# Mutating a nanobody against a pentatricopeptide repeat protein

A glutamate lies on one of this target's helices with a leucine on either side, a negative charge in otherwise greasy surroundings. It belongs to the site explored here on a pentatricopeptide repeat-containing protein from Sapindales.

Target sequence: MSMVGDGFVVFSAILRRGFNLDVMTFTHLIKGLFTKGRPMEATRLLNKMIVFGCRPDVVTFATLIHGLCRSDNPIVALELHEHVVNGNSKYGVTCKPNIVWYGSIIDGLCKDGFTDKAKELFSKMKGNGCW

Starting nanobody: QVQLVESGGGLVQAGGSLRLSCAASGRTSKIVIMGWFRQAPGKEREFVAAIQLFLGITYYADSVKGRFTISRDNAKNTVYLQMNSLKPEDTAVYYCAASRLSFGFREEEQYAYWGQGTQVTVSS

A model of the two together, with the target as the first chain:
């Protein structure tokens, strides 16, 4: 059974019936792809979401950050974090990360030996008042 | 361990086009970025272009911006460099490189894996 295949069938059926996909549906599909061990496809869905005109929110980005860290991709998670917090217009929004978001990236960076980057991110978290 | 194999090099007239390919094999699931470097005779190896494989973000050296396009196919293991409006100054050995790190992508020292290079020669 392929969660991606099931998601594609639901996605196609929704579009054929004229329903608009919303942020929660895309976020659920993204989480499913991470659960299946397909992190690149999960990040590709982010791009499809944006092209479709559906704006990612803080839950969407937190799902991506958590999934990337859990799939041993903390450098990608850090890069995504920088785009989101620095107002990168590619994603159309700026979101304020929560403490779980920062913690996931910091833990992943430390595990992979990027302690300088982890320290830098921890300092940014404290400066932004996110505890 | 990752192996990179370049192809598509050759001789081309100034103003012409060439497409380089780089096929990655081995443990490619942790590769975050792939890029191209080039080395002309008597010169230091220089950054040409890179693509971040997860987020799809592309980067270019100023000297090739607008003429070269880096892309990847839907399979994650092959990266392309489309080189248009080629100049004699583009003559070099082109190397494919890959890294688990996307930071410092312009610096050759950040890339752990390298191809053997493919010659591109642009005649006037």

Numbering is sequential along each chain, with no antibody scheme. All structures and mutation effects came from computation, and none was measured experimentally.

That glutamate, target E79, initially met the nanobody's Q52 and L55 in CDR2 and S102 in CDR3. Each step was compared with the baseline, meaning the best design up to that point.

## Step 1: Y59R

Y59R was predicted to bind far worse. In CDR2, Y59 had only grazed target E79, and arginine might seem a natural partner for that acid. However, the mutant could not be placed on the target with confidence, and so faint an original contact does not explain the loss.

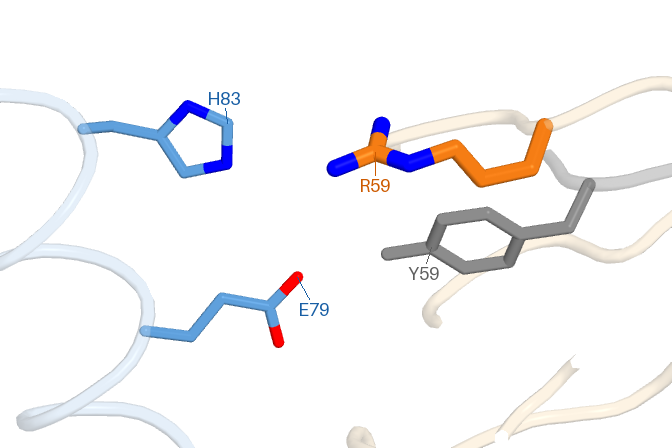
Y59R near target E79 and H83, with the old side chain gray, the new one orange and target residues blue. Here and below, any dashes link polar atoms that lie close in one sampled model; the text goes by what most predictions agree on, which may be fewer bonds.

## Step 2: L55I

With L55I, predicted binding was much weaker. L55 had nestled against target V76, E79 and L80, whereas the mutant gave no reliable binding arrangement. Isoleucine is similarly greasy but branches closer to the backbone, so shape probably mattered here.

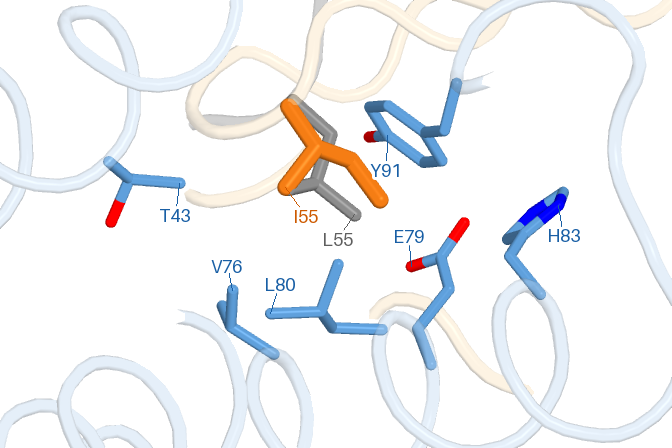
L55I among target V76, E79, L80 and H83.

## Step 3: L53N

L53N left predicted affinity about the same. CDR2's L53 had rested on target M40, while asparagine only brushed M40 and R44. Nanobody F54 lost a backbone hydrogen bond and L55 left target L80, but K30 gained a salt bridge to target D112. These shifts may have cancelled out, and the baseline stayed.

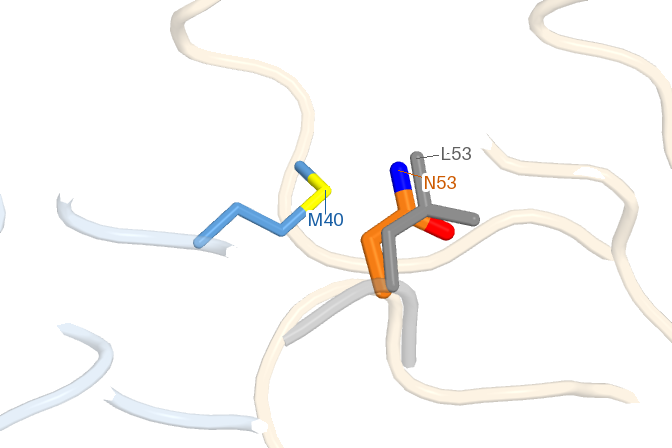
L53N beside target M40.

## Step 4: F54W

The modelled interaction got stronger with F54W, which became the baseline. Like phenylalanine, tryptophan lay against target P39, M40, T43, L68, N73 and V76. The backbone hydrogen bond to T43 disappeared, as did some packing by nanobody K30 and L53. The larger ring presumably covered this mostly nonpolar patch well enough to outweigh those losses.

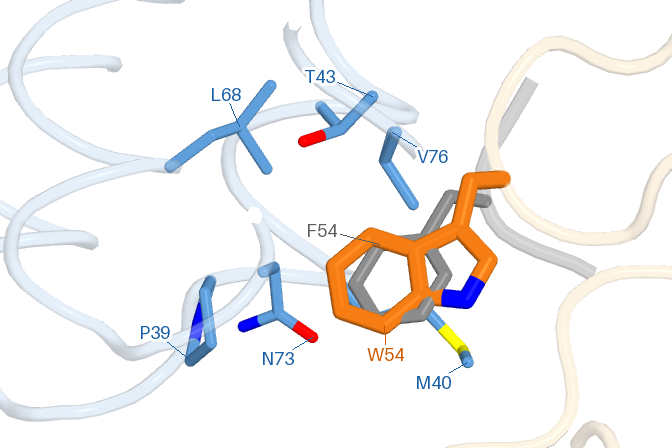
F54W amid target P39, M40, T43, L68, N73 and V76.

## Step 5: Q52K+G104E+E108P

This combination was predicted to boost binding and was carried forward. K52 still leaned on target E79, though without glutamine's hydrogen bond, and its positive charge could suit that neighbor. CDR3 positions 104 and 108 had no lasting target contact before or after, but might have influenced loop shape. No single mutation could be credited.

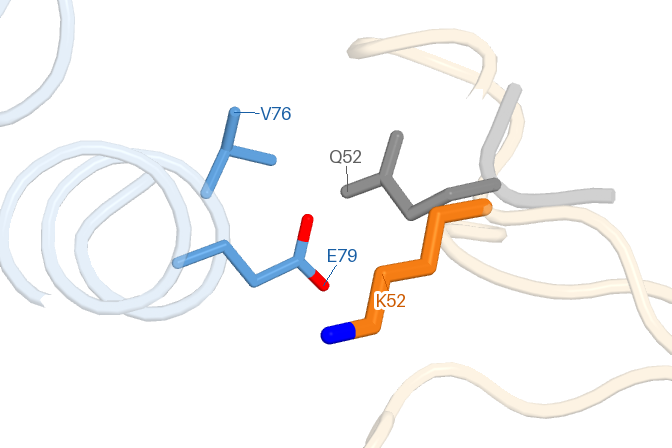
Q52K next to target V76 and E79.

## Step 6: K52Y+L53Q+W54Q

Predicted affinity was far lower with these CDR2 mutations. In the baseline, K52 touched target E79, the L53 backbone hydrogen-bonded to target R44, and W54 covered the nonpolar patch. The mutant had no trustworthy placement. Removing both a charge and a large ring could account for that, though their shares were unknown.

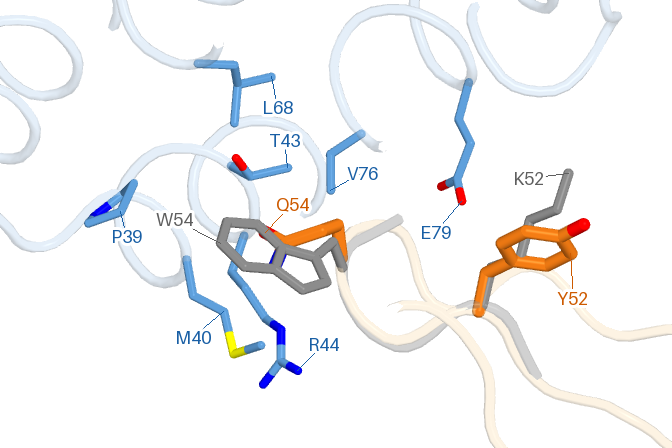
W54Q and K52Y, overlaid on the baseline's pose, near target M40, T43, V76 and E79.

## Step 7: K52I

K52I was predicted to diminish binding. Isoleucine kept the contact with target E79, and nanobody L55 even gained contacts with target T43 and V76. This suggested that lysine offered more than packing, probably a favorable charge beside the glutamate, even without a steady salt bridge.

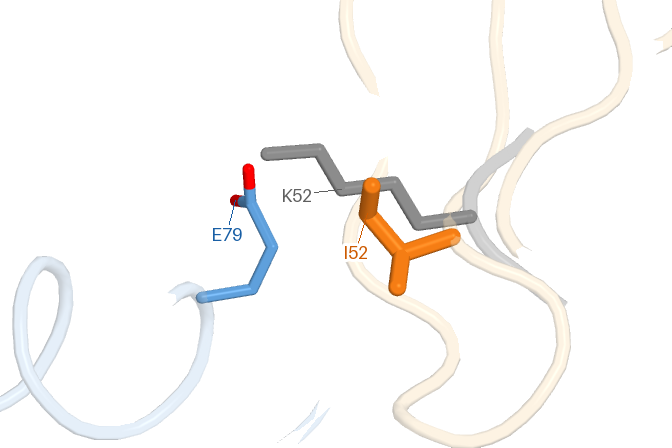
K52I facing target E79.

## Step 8: R100Q+S102Y+F103S

The modelled interaction got weaker with this CDR3 set. Position 100 skimmed target I75 either way. Y102 traded serine's hydrogen bond to E79 for packing against I75 and E79, while S103 gave up phenylalanine's contacts with I75 and L78 and scarcely reached K117.

Nanobody L55 also lost its hold on target E79, L80 and K90. New salt bridges, from nanobody K30 to D112 and K52 to E79, apparently could not make up for the combined losses.

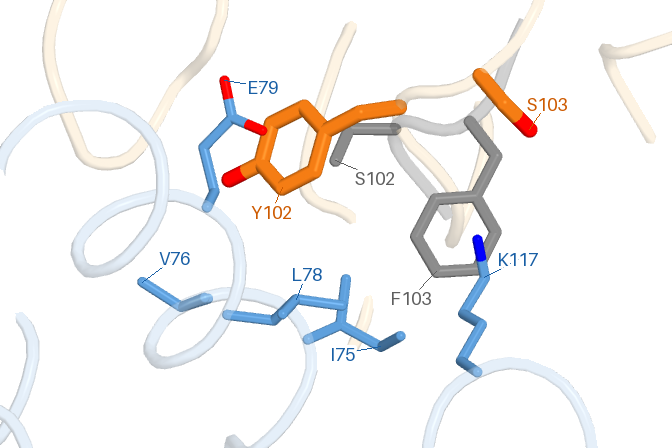
S102Y and F103S near target I75, L78, E79 and K117.

## Step 9: I57Y

Predicted binding was essentially unchanged by I57Y, so it was not kept. Both side chains lay against target H83 and K90. The ring and hydroxyl found no new partner, suggesting that this CDR2 position had room for bulk but little use for it.

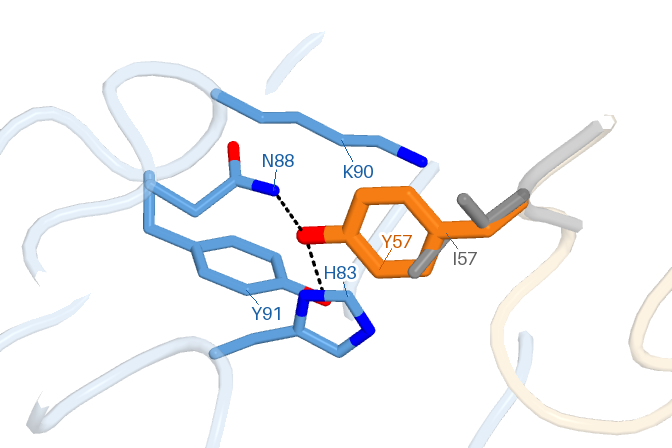
I57Y alongside target H83 and K90.

## Step 10: W54Y+L101T

This pair was predicted to bind about as well as the baseline and was not adopted. Y54 retained most of tryptophan's packing and formed a hydrogen bond with target N73. In CDR3, the smaller T101 stayed on target F114 but lost I75. Either both mutations were tolerated or their effects offset each other.

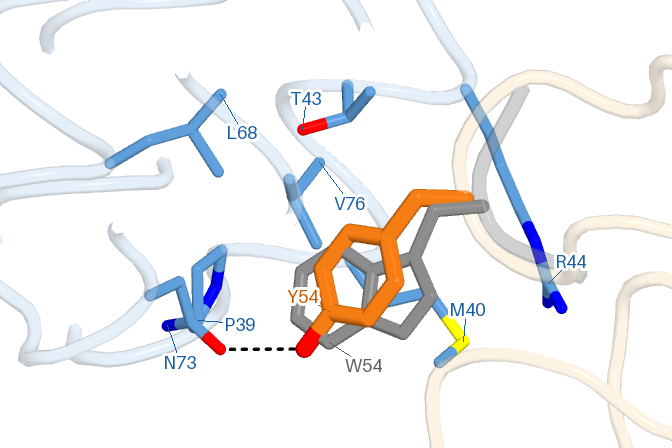
W54Y among target P39, M40, T43, L68, N73 and V76.

## Step 11: W54Q

For W54Q alone, predicted affinity was much lower. Glutamine reached only M40 and V76 of the target patch, and the neighboring L55 lost its backbone hydrogen bond to target N47. A flexible polar side chain seemed a poor substitute for a broad aromatic face. This mutation may also explain much of step 6.

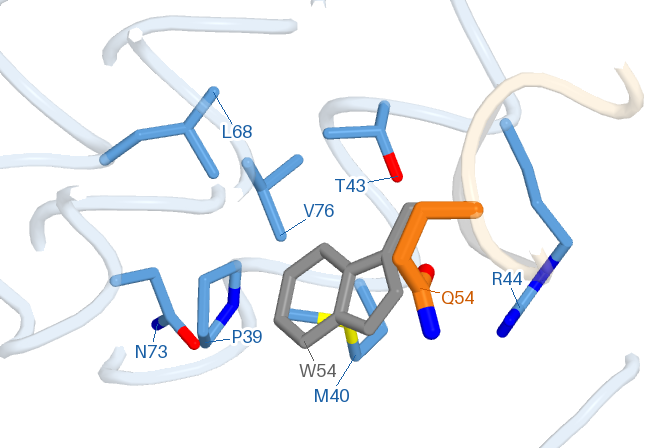
W54Q at the target patch around P39, M40, T43 and V76.

## Step 12: G56E+L101T

G56E+L101T was predicted to bind better and became the baseline. CDR2's G56 had hardly touched target K90. Glutamate lay against target R44 and formed a salt bridge with it, hydrogen-bonded to N47, and made a backbone hydrogen bond to K90. T101 again kept F114 and lost I75.

An acid suits this basic corner, especially with the nanobody's framework R72 also close to R44. That offered a plausible explanation, but neither mutation was tested alone.

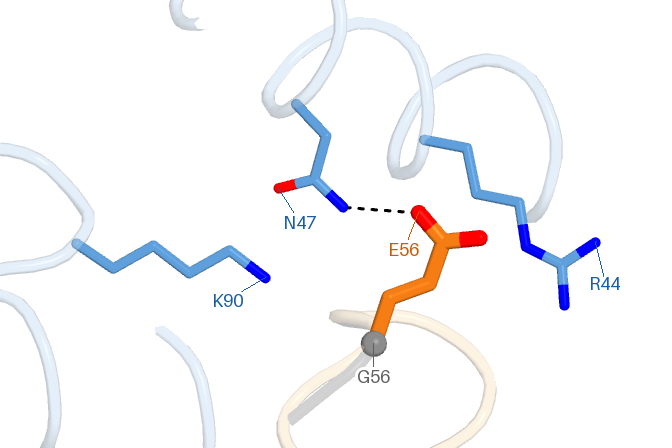
G56E beside target R44, N47 and K90.

## Step 13: K30Q+W54Y+E56Y

These mutations were predicted to diminish binding greatly. In CDR1, K30 had formed a salt bridge with target D72 and hydrogen bonds to its backbone and to N73, whereas Q30 only brushed D72. Y56 made just glancing contact with target R44, N47 and K90.

Y54 kept most of the patch and hydrogen-bonded to T43 and N73. Given step 10, the lost salt bridges were the likelier cause, although the mutations were not separated.

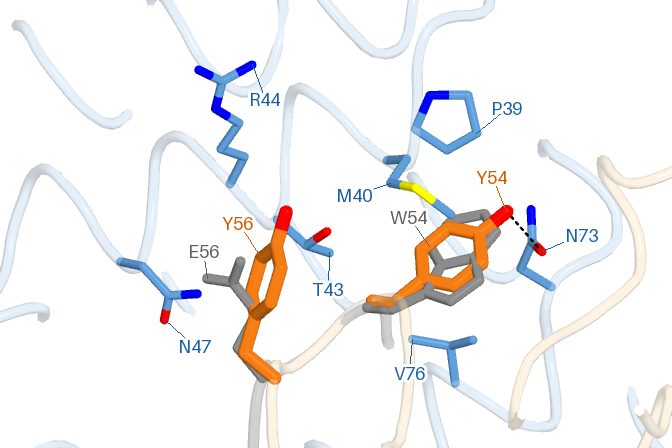
W54Y and E56Y near target M40, T43, R44, N47 and N73.

## Step 14: V32H+L55P+E56L

Predicted binding was far weaker with this set, and no dependable complex emerged. CDR1's V32 had touched target I75, L55 had rested on E79 and L80 with backbone hydrogen bonds to N47 and K90, and E56 had paired with R44. Proline restricts the backbone and lacks an amide hydrogen, leucine cannot form a salt bridge, and histidine is bulkier than valine. Any of these could have contributed.

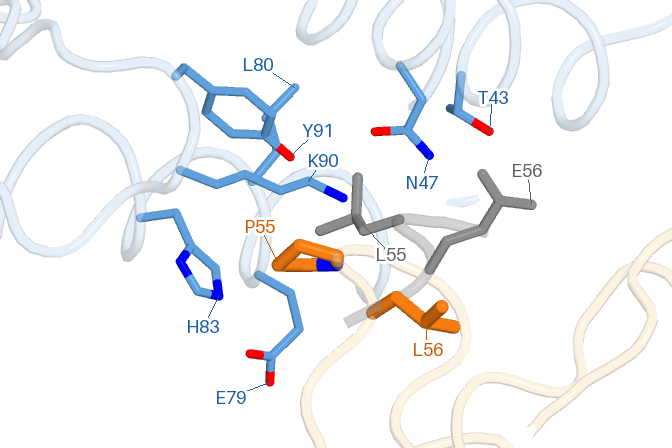
L55P and E56L among target N47, E79, L80 and K90.

## Step 15: S99G+F105L

S99G+F105L made little difference to predicted affinity, and the baseline stayed. Neither CDR3 position engaged the target consistently before or after, which fitted the outcome. Nanobody K30 lost its hydrogen bond to target N73 at no evident cost.

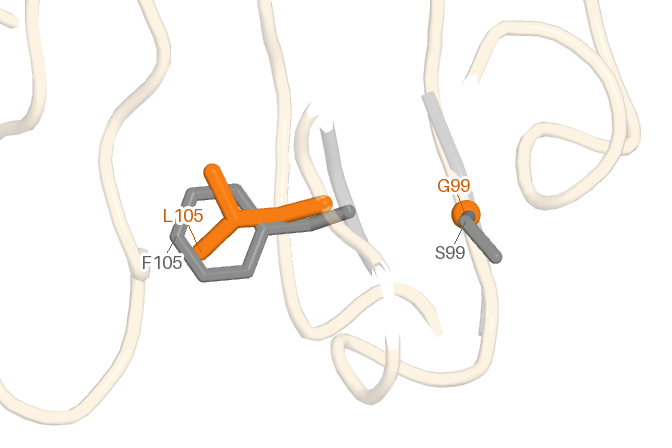
S99G and F105L, with no target residue close enough to be drawn.

## Step 16: L53M+R100V+F103Y

This variant was predicted to bind worse. M53 preserved the backbone hydrogen bond to target R44, and V100, like arginine, only grazed I75. Y103 kept target K117 but lost phenylalanine's contacts with I75 and F114, and nanobody K30 again let go of N73. The added hydroxyl may have suited that greasy surface poorly, but it was not tested separately.

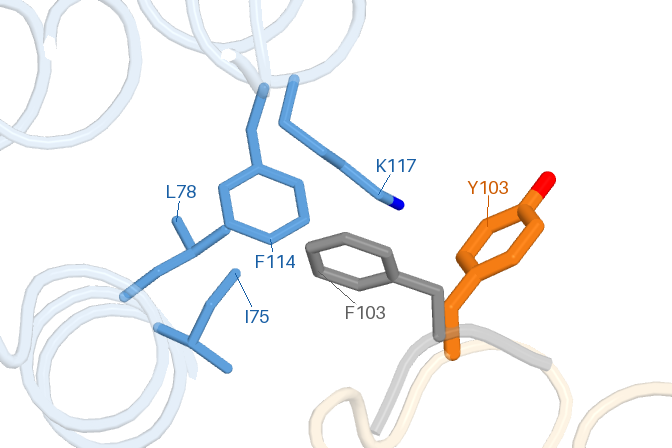
F103Y near target I75, L78, F114 and K117.

## The final design and what the target wants

The best design came from step 12 and carried Q52K+F54W+G56E+L101T+G104E+E108P. It was predicted to bind far better than the starting nanobody, with a confidently modelled interface.

Final nanobody: QVQLVESGGGLVQAGGSLRLSCAASGRTSKIVIMGWFRQAPGKEREFVAAIKLWLEITYYADSVKGRFTISRDNAKNTVYLQMNSLKPEDTAVYYCAASRTSFEFREPEQYAYWGQGTQVTVSS

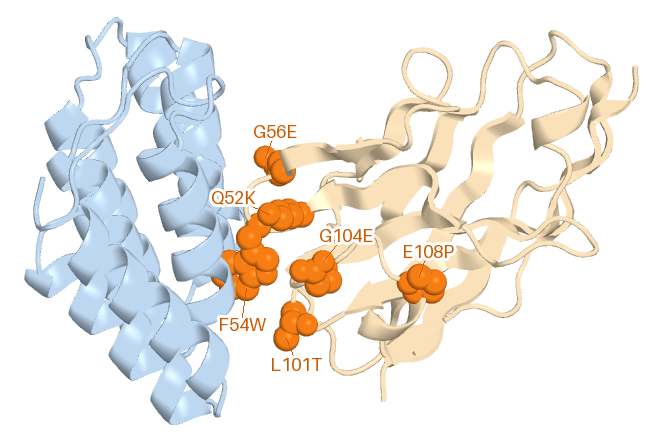
The final complex, with the target pale blue, the nanobody pale orange and side chains that differ from the start as orange spheres.

The predictions favored an interface centered on CDR2. The clearest preferences were a large aromatic at nanobody position 54 over the target's P39, M40, L68 and V76 patch, leucine at 55 against E79 and L80, and lysine at 52 beside E79. Tryptophan beat phenylalanine at 54, and tyrosine looked workable. Y59, which ended up hydrogen-bonded to target H83, was also worth keeping.

With less certainty, since the evidence came from combined mutations, the predictions favored an acid at 56 for target R44, lysine at 30 for D72, a small hydrogen-bonding residue at 102 for E79, and phenylalanine at 103 against I75, F114 and K117. Nanobody positions 53, 57, 99 and 105 appeared more forgiving.

The predictions argued against glutamine at 54, isoleucine at 52 or 55, and arginine at 59. They also disfavored combinations that removed the salt bridges or replaced F103 with something more polar.